Interviewer: Which surface does this antibody Fv cover?

Designer: A patch of strands and loops on bacterial 5-hydroxyisourate hydrolase, where charged side chains mingle with hydrophobic ones. Every structure and binding effect here is computed, not measured.

Interviewer: The target sequence is: MKKFFAFVLVLFFSAAISAQKKELYQLSSHILDITTGKPAPDVVIRLEQLSENNTWSLVSRKTTDANGRVGDFLPYGEIRHQGTYKLVFETAPYFKRQQRDSFYPWIEVVFAISDNQHYHVPITVSPFGYATYKGN

The starting binder is: VH: QVQLVQSGAEVKKPGASVKVSCKASGYSFTSDGFHWVRQAPGQGLEWMGRIFPDLDSTKYAPRLQDRVTMTRDTSTSTVYMELSSLRSEDTAVYYCARSKNGSELAYWGQGTTVTVSS VL: DVVMTQSPLSLPVTLGQPASISCKSSQSLLYEDGFTYLHWFQQRPGQSPRRLIYKASNRASGVPDRFSGSGSGTDFTLKISRVEAEDVGVYYCMQLLKLPYTFGQGTRLEIK

This is the structural model for those sequences.
């Protein structure tokens, strides 16, 4: 009884934490390693913004969690984040830790934020291929 | 191509109100926020407040909150600033300024001189 | 309120020489989104302000490359590598992180 109740309570807290992140942060990402079928933890993702002079400026640099996720880019608030952005997925060290060669030294995904809606920008990755799409 | 064109100069008596317009052109009116900044003669710049037209959301400087109102008309791509209970110290040039792609105050209007004299 | 303090307030410069303007904020302007919300503006005599540098170090479109911004946290610098006659005016730093938004006092640049 107590173990079952404690397990259910943990599930509710985990769902509440995930929902709160979407309300607090405008941009999230996820990495799925398609060759293992599992998320890719411990991968650095850089967020960069395109300047008015067409140069990229580093915004933040975060690392995927155990579920292959970063959920805390671009906090909502008074400041709006419209603009052209790039996520840089530093995947080579991840594959090297697994003693796997990869074609990609890193992967870049360029996208625009044009409103105040939440944006999810994930990738699926293998050593020699990747795909991305606009999630939600 | 982005232009902000403000209404003309105003002369007012103490206790009156003034309403300054700022018409935007060049791209989407609702994409970012509009700010109002004033400058008294020989003085520095003072931020008065901002409006997000898509949300009709306003924030004002606390010093002015009781006397300032900012509104918008999306059909004409125009924002307004109204200052009531005017005093001589409200004599200033009033500027509107607009964001570009999340970068604040990228575009400025030509300024509107408001003179408050008895 | 975040207090923005500029120095010097008056800056006479010889044509062709470098100029440097300091701006200090009473609080860090680095936000959790990774940006630093410090901007620099130029106001030539009789004109509207013009943005020079945004987010501490990014040169605005159309601004000559002799202008540069640097600094982080609370200490910021605007530099002009070679002052030209058209650079005469007042320079303001501004924080756009914490309401109410605030400007520095201004630095008047003059040719001596």
């Amino acid at each position: 009884m107590k173990k079952f109740f404690a397990f259910v309570l943990v599930l509710f807290f985990s769902a509440a934490i995930s929902a709160q992140k979407k309300e607090l942060y405008q941009l999230s990402s996820h990495i799925l390693d398609i060759t293992t079928g599992k998320p890719a933890p411990d991968v650095v993702i850089r967020l960069e913004q395109l300047s008015e002079n067409n140069t990229w400026s580093l915004v933040s640099r975060k690392t995927t969690d155990a579920n292959g996720r970063v959920g805390d880019f671009l906090p909502y608030g008074e400041i709006r984040h419209q603009g052209t952005y790039k996520l840089v997925f530093e995947t080579a060290p991840y594959f090297k830790r697994q003693q796997r060669d990869s074609f990609y030294p890193w992967i870049e995904v360029v996208f625009a934020i044009s409103d105040n809606q939440h944006y999810h920008v994930p990738i699926t990755v293998s050593p020699f291929g990747y795909a991305t799409y606009k999630g939600n | 191509q982005v232009q902000l064109v403000q209404s003309g100069a105003e002369v007012k008596k103490p206790g009156a109100s003034v309403k300054v317009s700022c018409k935007a052109s060049g791209y989407s009116f609702t994409s970012d926020g509009f700010h109002w900044v004033r400058q008294a003669p020989g003085q520095g710049l003072e931020w008065m407040g901002r409006i997000f037209p898509d949300l009709d959301s306003t924030k004002y400087a606390p010093r002015l909150q009781d006397r300032v109102t900012m509104t918008r008309d999306t059909s004409t791509s125009t924002v307004y600033m109204e200052l009531s209970s005017l005093r001589s110290e409200d004599t200033a040039v009033y500027y509107c300024a607009r964001s570009k792609n999340g970068s604040e105050l990228a575009y400025w209007g030509q300024g509107t001189t408001v003179t408050v004299s008895s | 309120d975040v207090v923005m303090t500029q120095s010097p307030l008056s800056l006479p410069v010889t044509l062709g020489q470098p100029a440097s303007i300091s701006c200090k904020s009473s609080q860090s302007l680095l936000y959790e989104d990774g940006f630093t919300y410090l901007h620099w503006f130029q106001q030539r005599p009789g004109q509207s302000p013009r943005r020079l540098i945004y987010k501490a170090s990014n040169r605005a479109s159309g601004v000559p490359d002799r202008f540069s911004g640097s600094g982080s946290g609370t200490d910021f610098t605007l530099k002009i590598s070679r002052v030209e006659a058209e650079d005469v005016g007042v320079y303001y730093c501004m924080q756009l992180l914490k309401l109410p938004y605030t400007f520095g006092q201004g630095t008047r640049l003059e040719i001596k």

How do they meet?

Designer: Numbering is sequential along each chain. Binder residues are marked heavy or light, and the rest are the target's. Salt bridges join heavy Arg50 to Glu78, heavy Asp54 to Arg80 and light Arg51 to Glu52, while CDR-L1 covers Val59, Pro75 and Ile79.

Interviewer: What happens to binding when the binder carries heavy G102T?

Designer: It is predicted to stay level. This CDR-H3 position trades a backbone hydrogen bond with Gln82 for packing against Gln49, perhaps an even exchange. The start remains the running best.

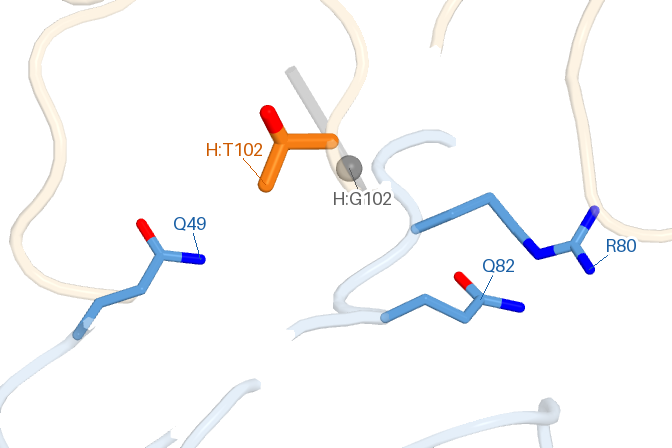
Heavy G102T near Gln49, Arg80 and Gln82, with the old side chain gray, the new one orange and target residues blue. These views use one predicted model apiece and draw its polar contacts as dashes; only those that persist from model to model count as bonds in the text.

Interviewer: Suppose heavy S31D/L55D and light F35I/A60V are present. Is this a poorer binder?

Designer: Yes, far poorer in the prediction. Heavy Asp55 gains a salt bridge to Arg80, but heavy Asp31 loses serine's backbone bond to Gln82, and light Ile35 loses phenylalanine's packing on Gln49 and Val59. Light Val60 only grazes Glu52. Losing the ring may matter, though no edit is isolated.

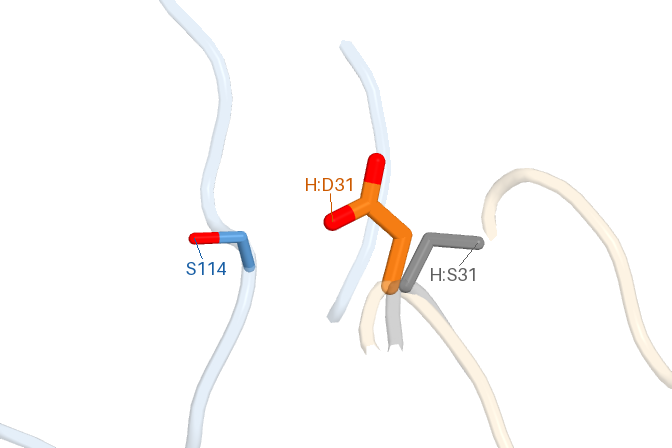
Heavy S31D near Ser114, with the old binder laid onto the new pose.

Interviewer: Is binding gained or reduced with light Y101H?

Designer: Neither, as modelled. In CDR-L3, histidine keeps tyrosine's hydrogen bond to Glu78 and also packs against it, so either polar ring seems to serve. The edit is set aside.

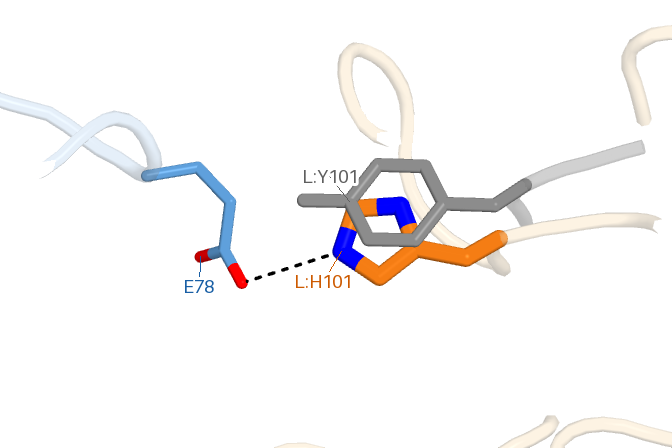
Light Y101H beside Glu78.

Interviewer: What is the expected affinity change for heavy R50K/D54Y/N101K with light K55A?

Designer: A large decrease. The original residues bridge to Glu78 and Arg80, rest on Gly83 and hydrogen-bond to Gln49, respectively. Disrupted charge pairing is a plausible cause, but this candidate cannot be placed reliably, so its contacts are unknown.

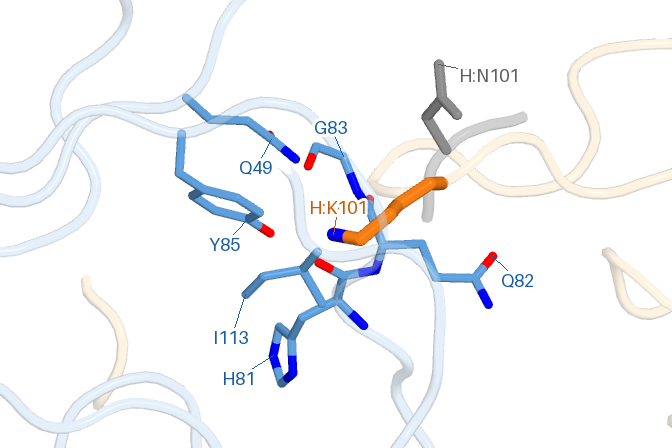
Heavy N101K laid onto the earlier design's pose, near His81, Gln82 and Gly83.

Interviewer: What happens with light L99G?

Designer: Predicted binding holds steady. Glycine gives up leucine's packing on Glu78, while heavy Lys59 forms a salt bridge there, possibly compensating. The running best is unchanged.

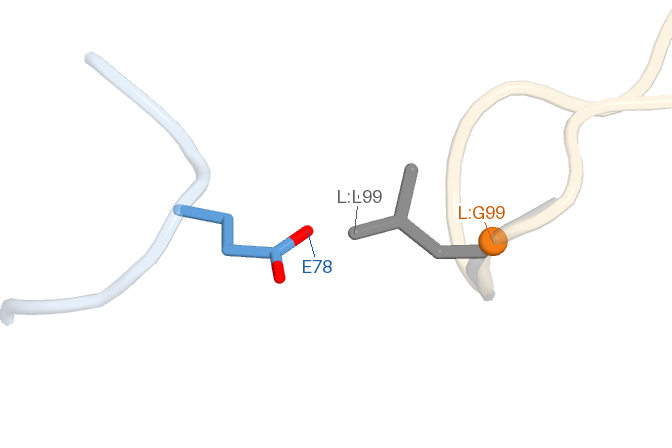
Light L99G beside Glu78.

Interviewer: Would heavy N101D with light Y31L/Y37T/S61F make a poorer binder?

Designer: Yes, that is the prediction. Heavy Asp101 only brushes Gly83, and light Leu31 loses tyrosine's contacts with Pro75 and Ile79. Light Thr37 still meets Ile79, while light Phe61 keeps the backbone bond to Glu52 without the packing. Several losses may add up.

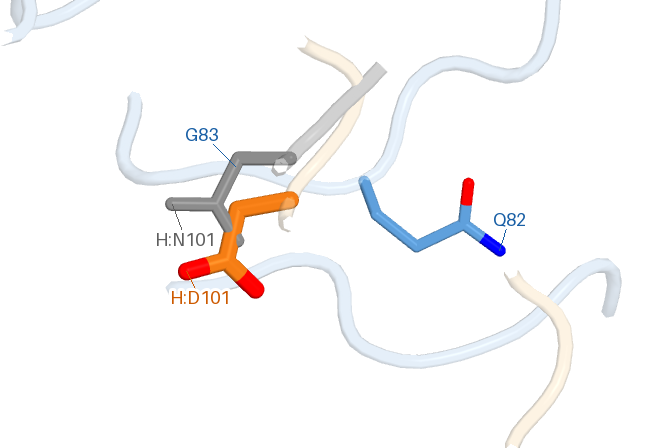
Heavy N101D near Gln82 and Gly83.

Interviewer: Is binding gained or reduced with light A60F?

Designer: Greatly reduced, as computed. In CDR-L2, phenylalanine presses against Glu52, which alanine only skims, and light Tyr101 loses its bond to Glu78. The bulk may shift the binder, but the contacts hardly explain so large a drop.

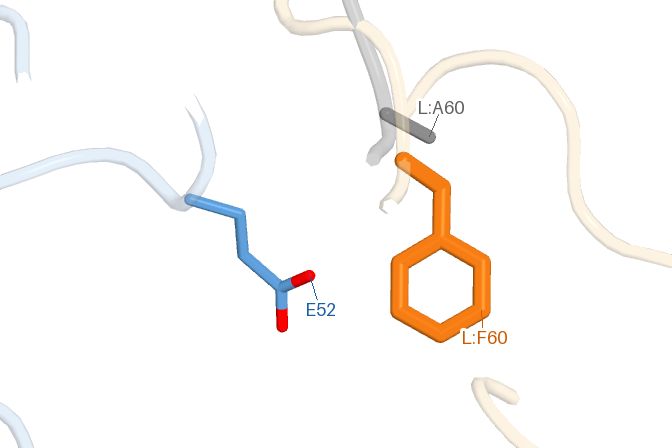
Light A60F beside Glu52.

Interviewer: What affinity change is expected for heavy N101P with light Y101G?

Designer: A decrease. Proline moves the packing from Gly83 to Arg80, His81 and Gln82, and glycine has no side chain to bond with Glu78. Light Asp33 also releases Pro75 and His81. Either edit could alter a loop's shape.

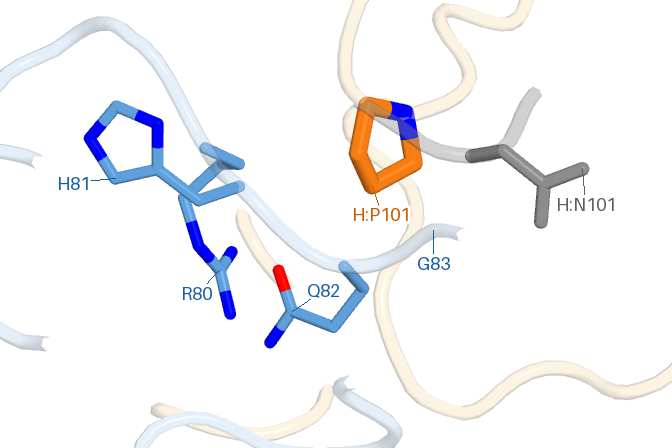
Heavy N101P near Arg80, His81, Gln82 and Gly83.

Interviewer: What happens when the binder carries light Y31N?

Designer: Predicted binding improves, and this becomes the running best. Asparagine surrenders tyrosine's packing on Pro75 and Ile79, and light Tyr101 loses its Glu78 bond, but light Glu32 gains a hydrogen bond to Tyr25. A smaller polar residue may let CDR-L1 settle differently, though the contacts alone don't account for the gain.

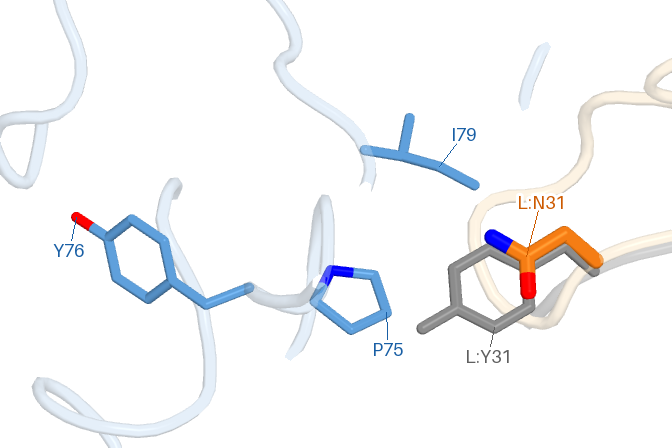
Light Y31N near Pro75, Tyr76 and Ile79.

Interviewer: Suppose heavy G102Y and light G34V are added. Is the binder poorer?

Designer: Yes, much poorer as modelled. Tyrosine adds packing on Gln49, and valine engages Leu58 and Val59, where glycine made little contact. However, light Asp33 leaves Leu74, Pro75 and His81. Filling these glycine sites may displace more useful contacts.

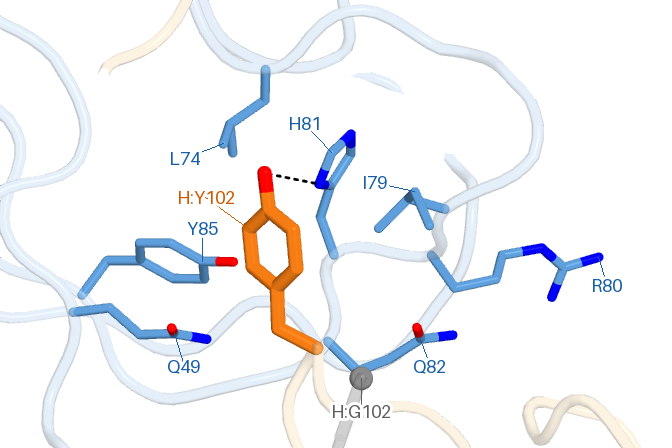
Heavy G102Y amid Gln49, His81, Gln82 and Tyr85.

Interviewer: Is binding gained or reduced with heavy F52Y and light Y101H?

Designer: Gained, by prediction, and both carry forward. In CDR-H2, heavy Tyr52 keeps the ring against Arg80 and adds a hydrogen bond to the Glu78 backbone. Light His101, like the tyrosine it replaces, only grazes Glu78. The added hydroxyl is an appealing explanation, but it is not tested alone.

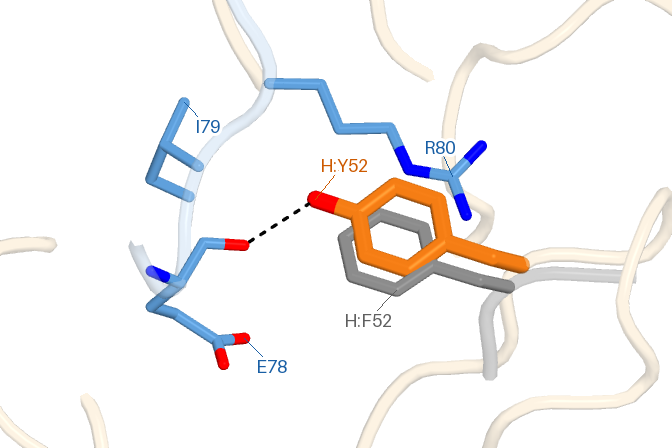
Heavy F52Y near Glu78, Ile79 and Arg80.

Interviewer: What is the expected affinity change for heavy G102T/E104V?

Designer: A decrease. Threonine loses glycine's backbone bond with Gln82, and valine loses glutamate's packing on Ile79. Although more hydrophobic, valine may be too short to reach.

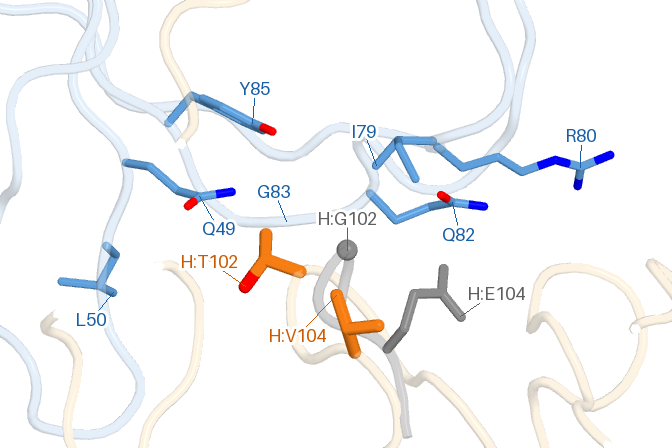
Heavy G102T/E104V near Gln49, Ile79 and Gln82.

Interviewer: What happens with heavy P53V?

Designer: Computed binding deteriorates. Neither residue has a stable target contact, but heavy Ser31 loses a backbone bond to Arg80, even as light His101 gains a bond to Glu78. Proline may help by holding CDR-H2 in shape.

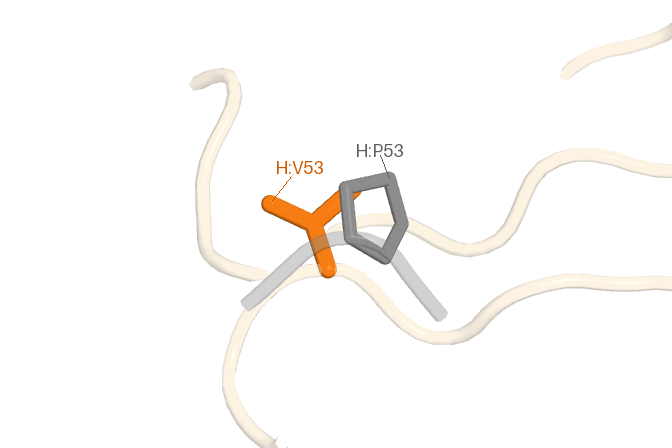
Heavy P53V, with no target residue close enough to draw.

Interviewer: Would heavy L55E/K100N/G102T with light L97D make a poorer binder?

Designer: No, a better one is predicted, and it becomes the running best. Heavy Glu55 forms a salt bridge with Arg80, which leucine only brushed. Heavy Asn100 hydrogen-bonds to Glu52, which lysine scarcely met, and heavy Thr102 exchanges the Gln82 backbone bond for bonding and packing with Glu52. Light Asp97, like leucine, has no lasting contact. The polar pairings look helpful, but no single edit can take the credit.

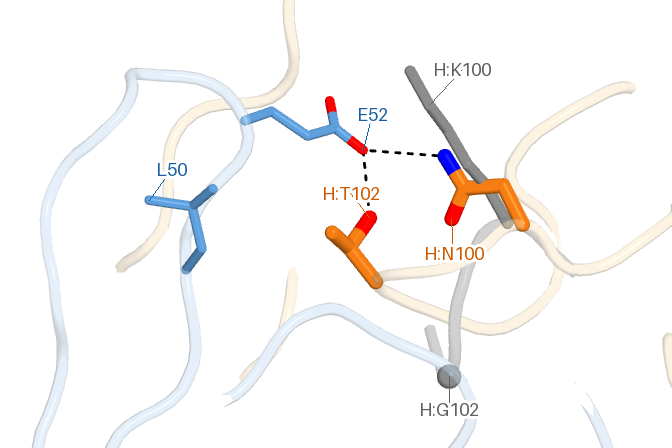
Heavy K100N/G102T near Leu50 and Glu52, with the old binder laid onto the new pose.

Interviewer: Is binding gained or reduced with light F35V/S61G?

Designer: Reduced, in the prediction. Light Phe35 lies against Gln49, Val59, His81 and Tyr85, and valine holds none of them, probably for lack of reach. Glycine keeps serine's backbone bond to Glu52 but loses its packing.

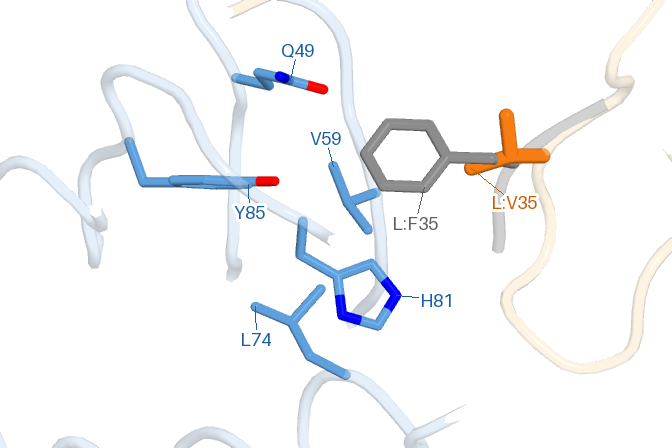
Light F35V near Gln49, Val59, His81 and Tyr85.

Interviewer: Which candidate is best overall?

Designer: The one with heavy F52Y/L55E/K100N/G102T and light Y31N/L97D/Y101H. It is predicted to bind far better than the start, with a confidently modelled interface.

Its sequence is: VH: QVQLVQSGAEVKKPGASVKVSCKASGYSFTSDGFHWVRQAPGQGLEWMGRIYPDEDSTKYAPRLQDRVTMTRDTSTSTVYMELSSLRSEDTAVYYCARSNNTSELAYWGQGTTVTVSS VL: DVVMTQSPLSLPVTLGQPASISCKSSQSLLNEDGFTYLHWFQQRPGQSPRRLIYKASNRASGVPDRFSGSGSGTDFTLKISRVEAEDVGVYYCMQLDKLPHTFGQGTRLEIK

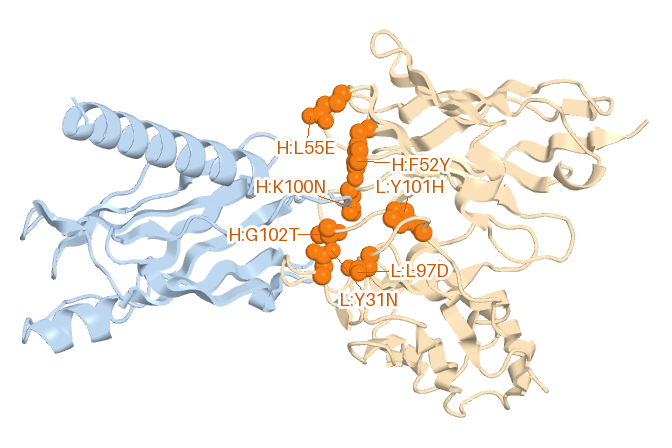
The final complex, with the target pale blue, the binder pale orange and changed side chains as orange spheres.

Interviewer: What does this target want from a binder?

Designer: The predictions favor matched charges and hydrogen bonds: acidic heavy Asp54 and Glu55 at Arg80, basic heavy Arg50 at Glu78, and heavy Tyr52 spanning both sites. Around Glu52 they favor light Arg51 and hydrogen-bond donors such as heavy Asn100 and Thr102, although that threonine appears in a gain only alongside other edits.

They also favor an aromatic ring at light 35, a small polar residue at light 31, proline at heavy 53 and enough length at heavy 104 to reach Ile79. They disfavor a bulky ring at light 60 and, on evidence from combined edits, shrinking light Phe35 or enlarging heavy 102 and light 34 together. Extra packing alone does not ensure better predicted binding.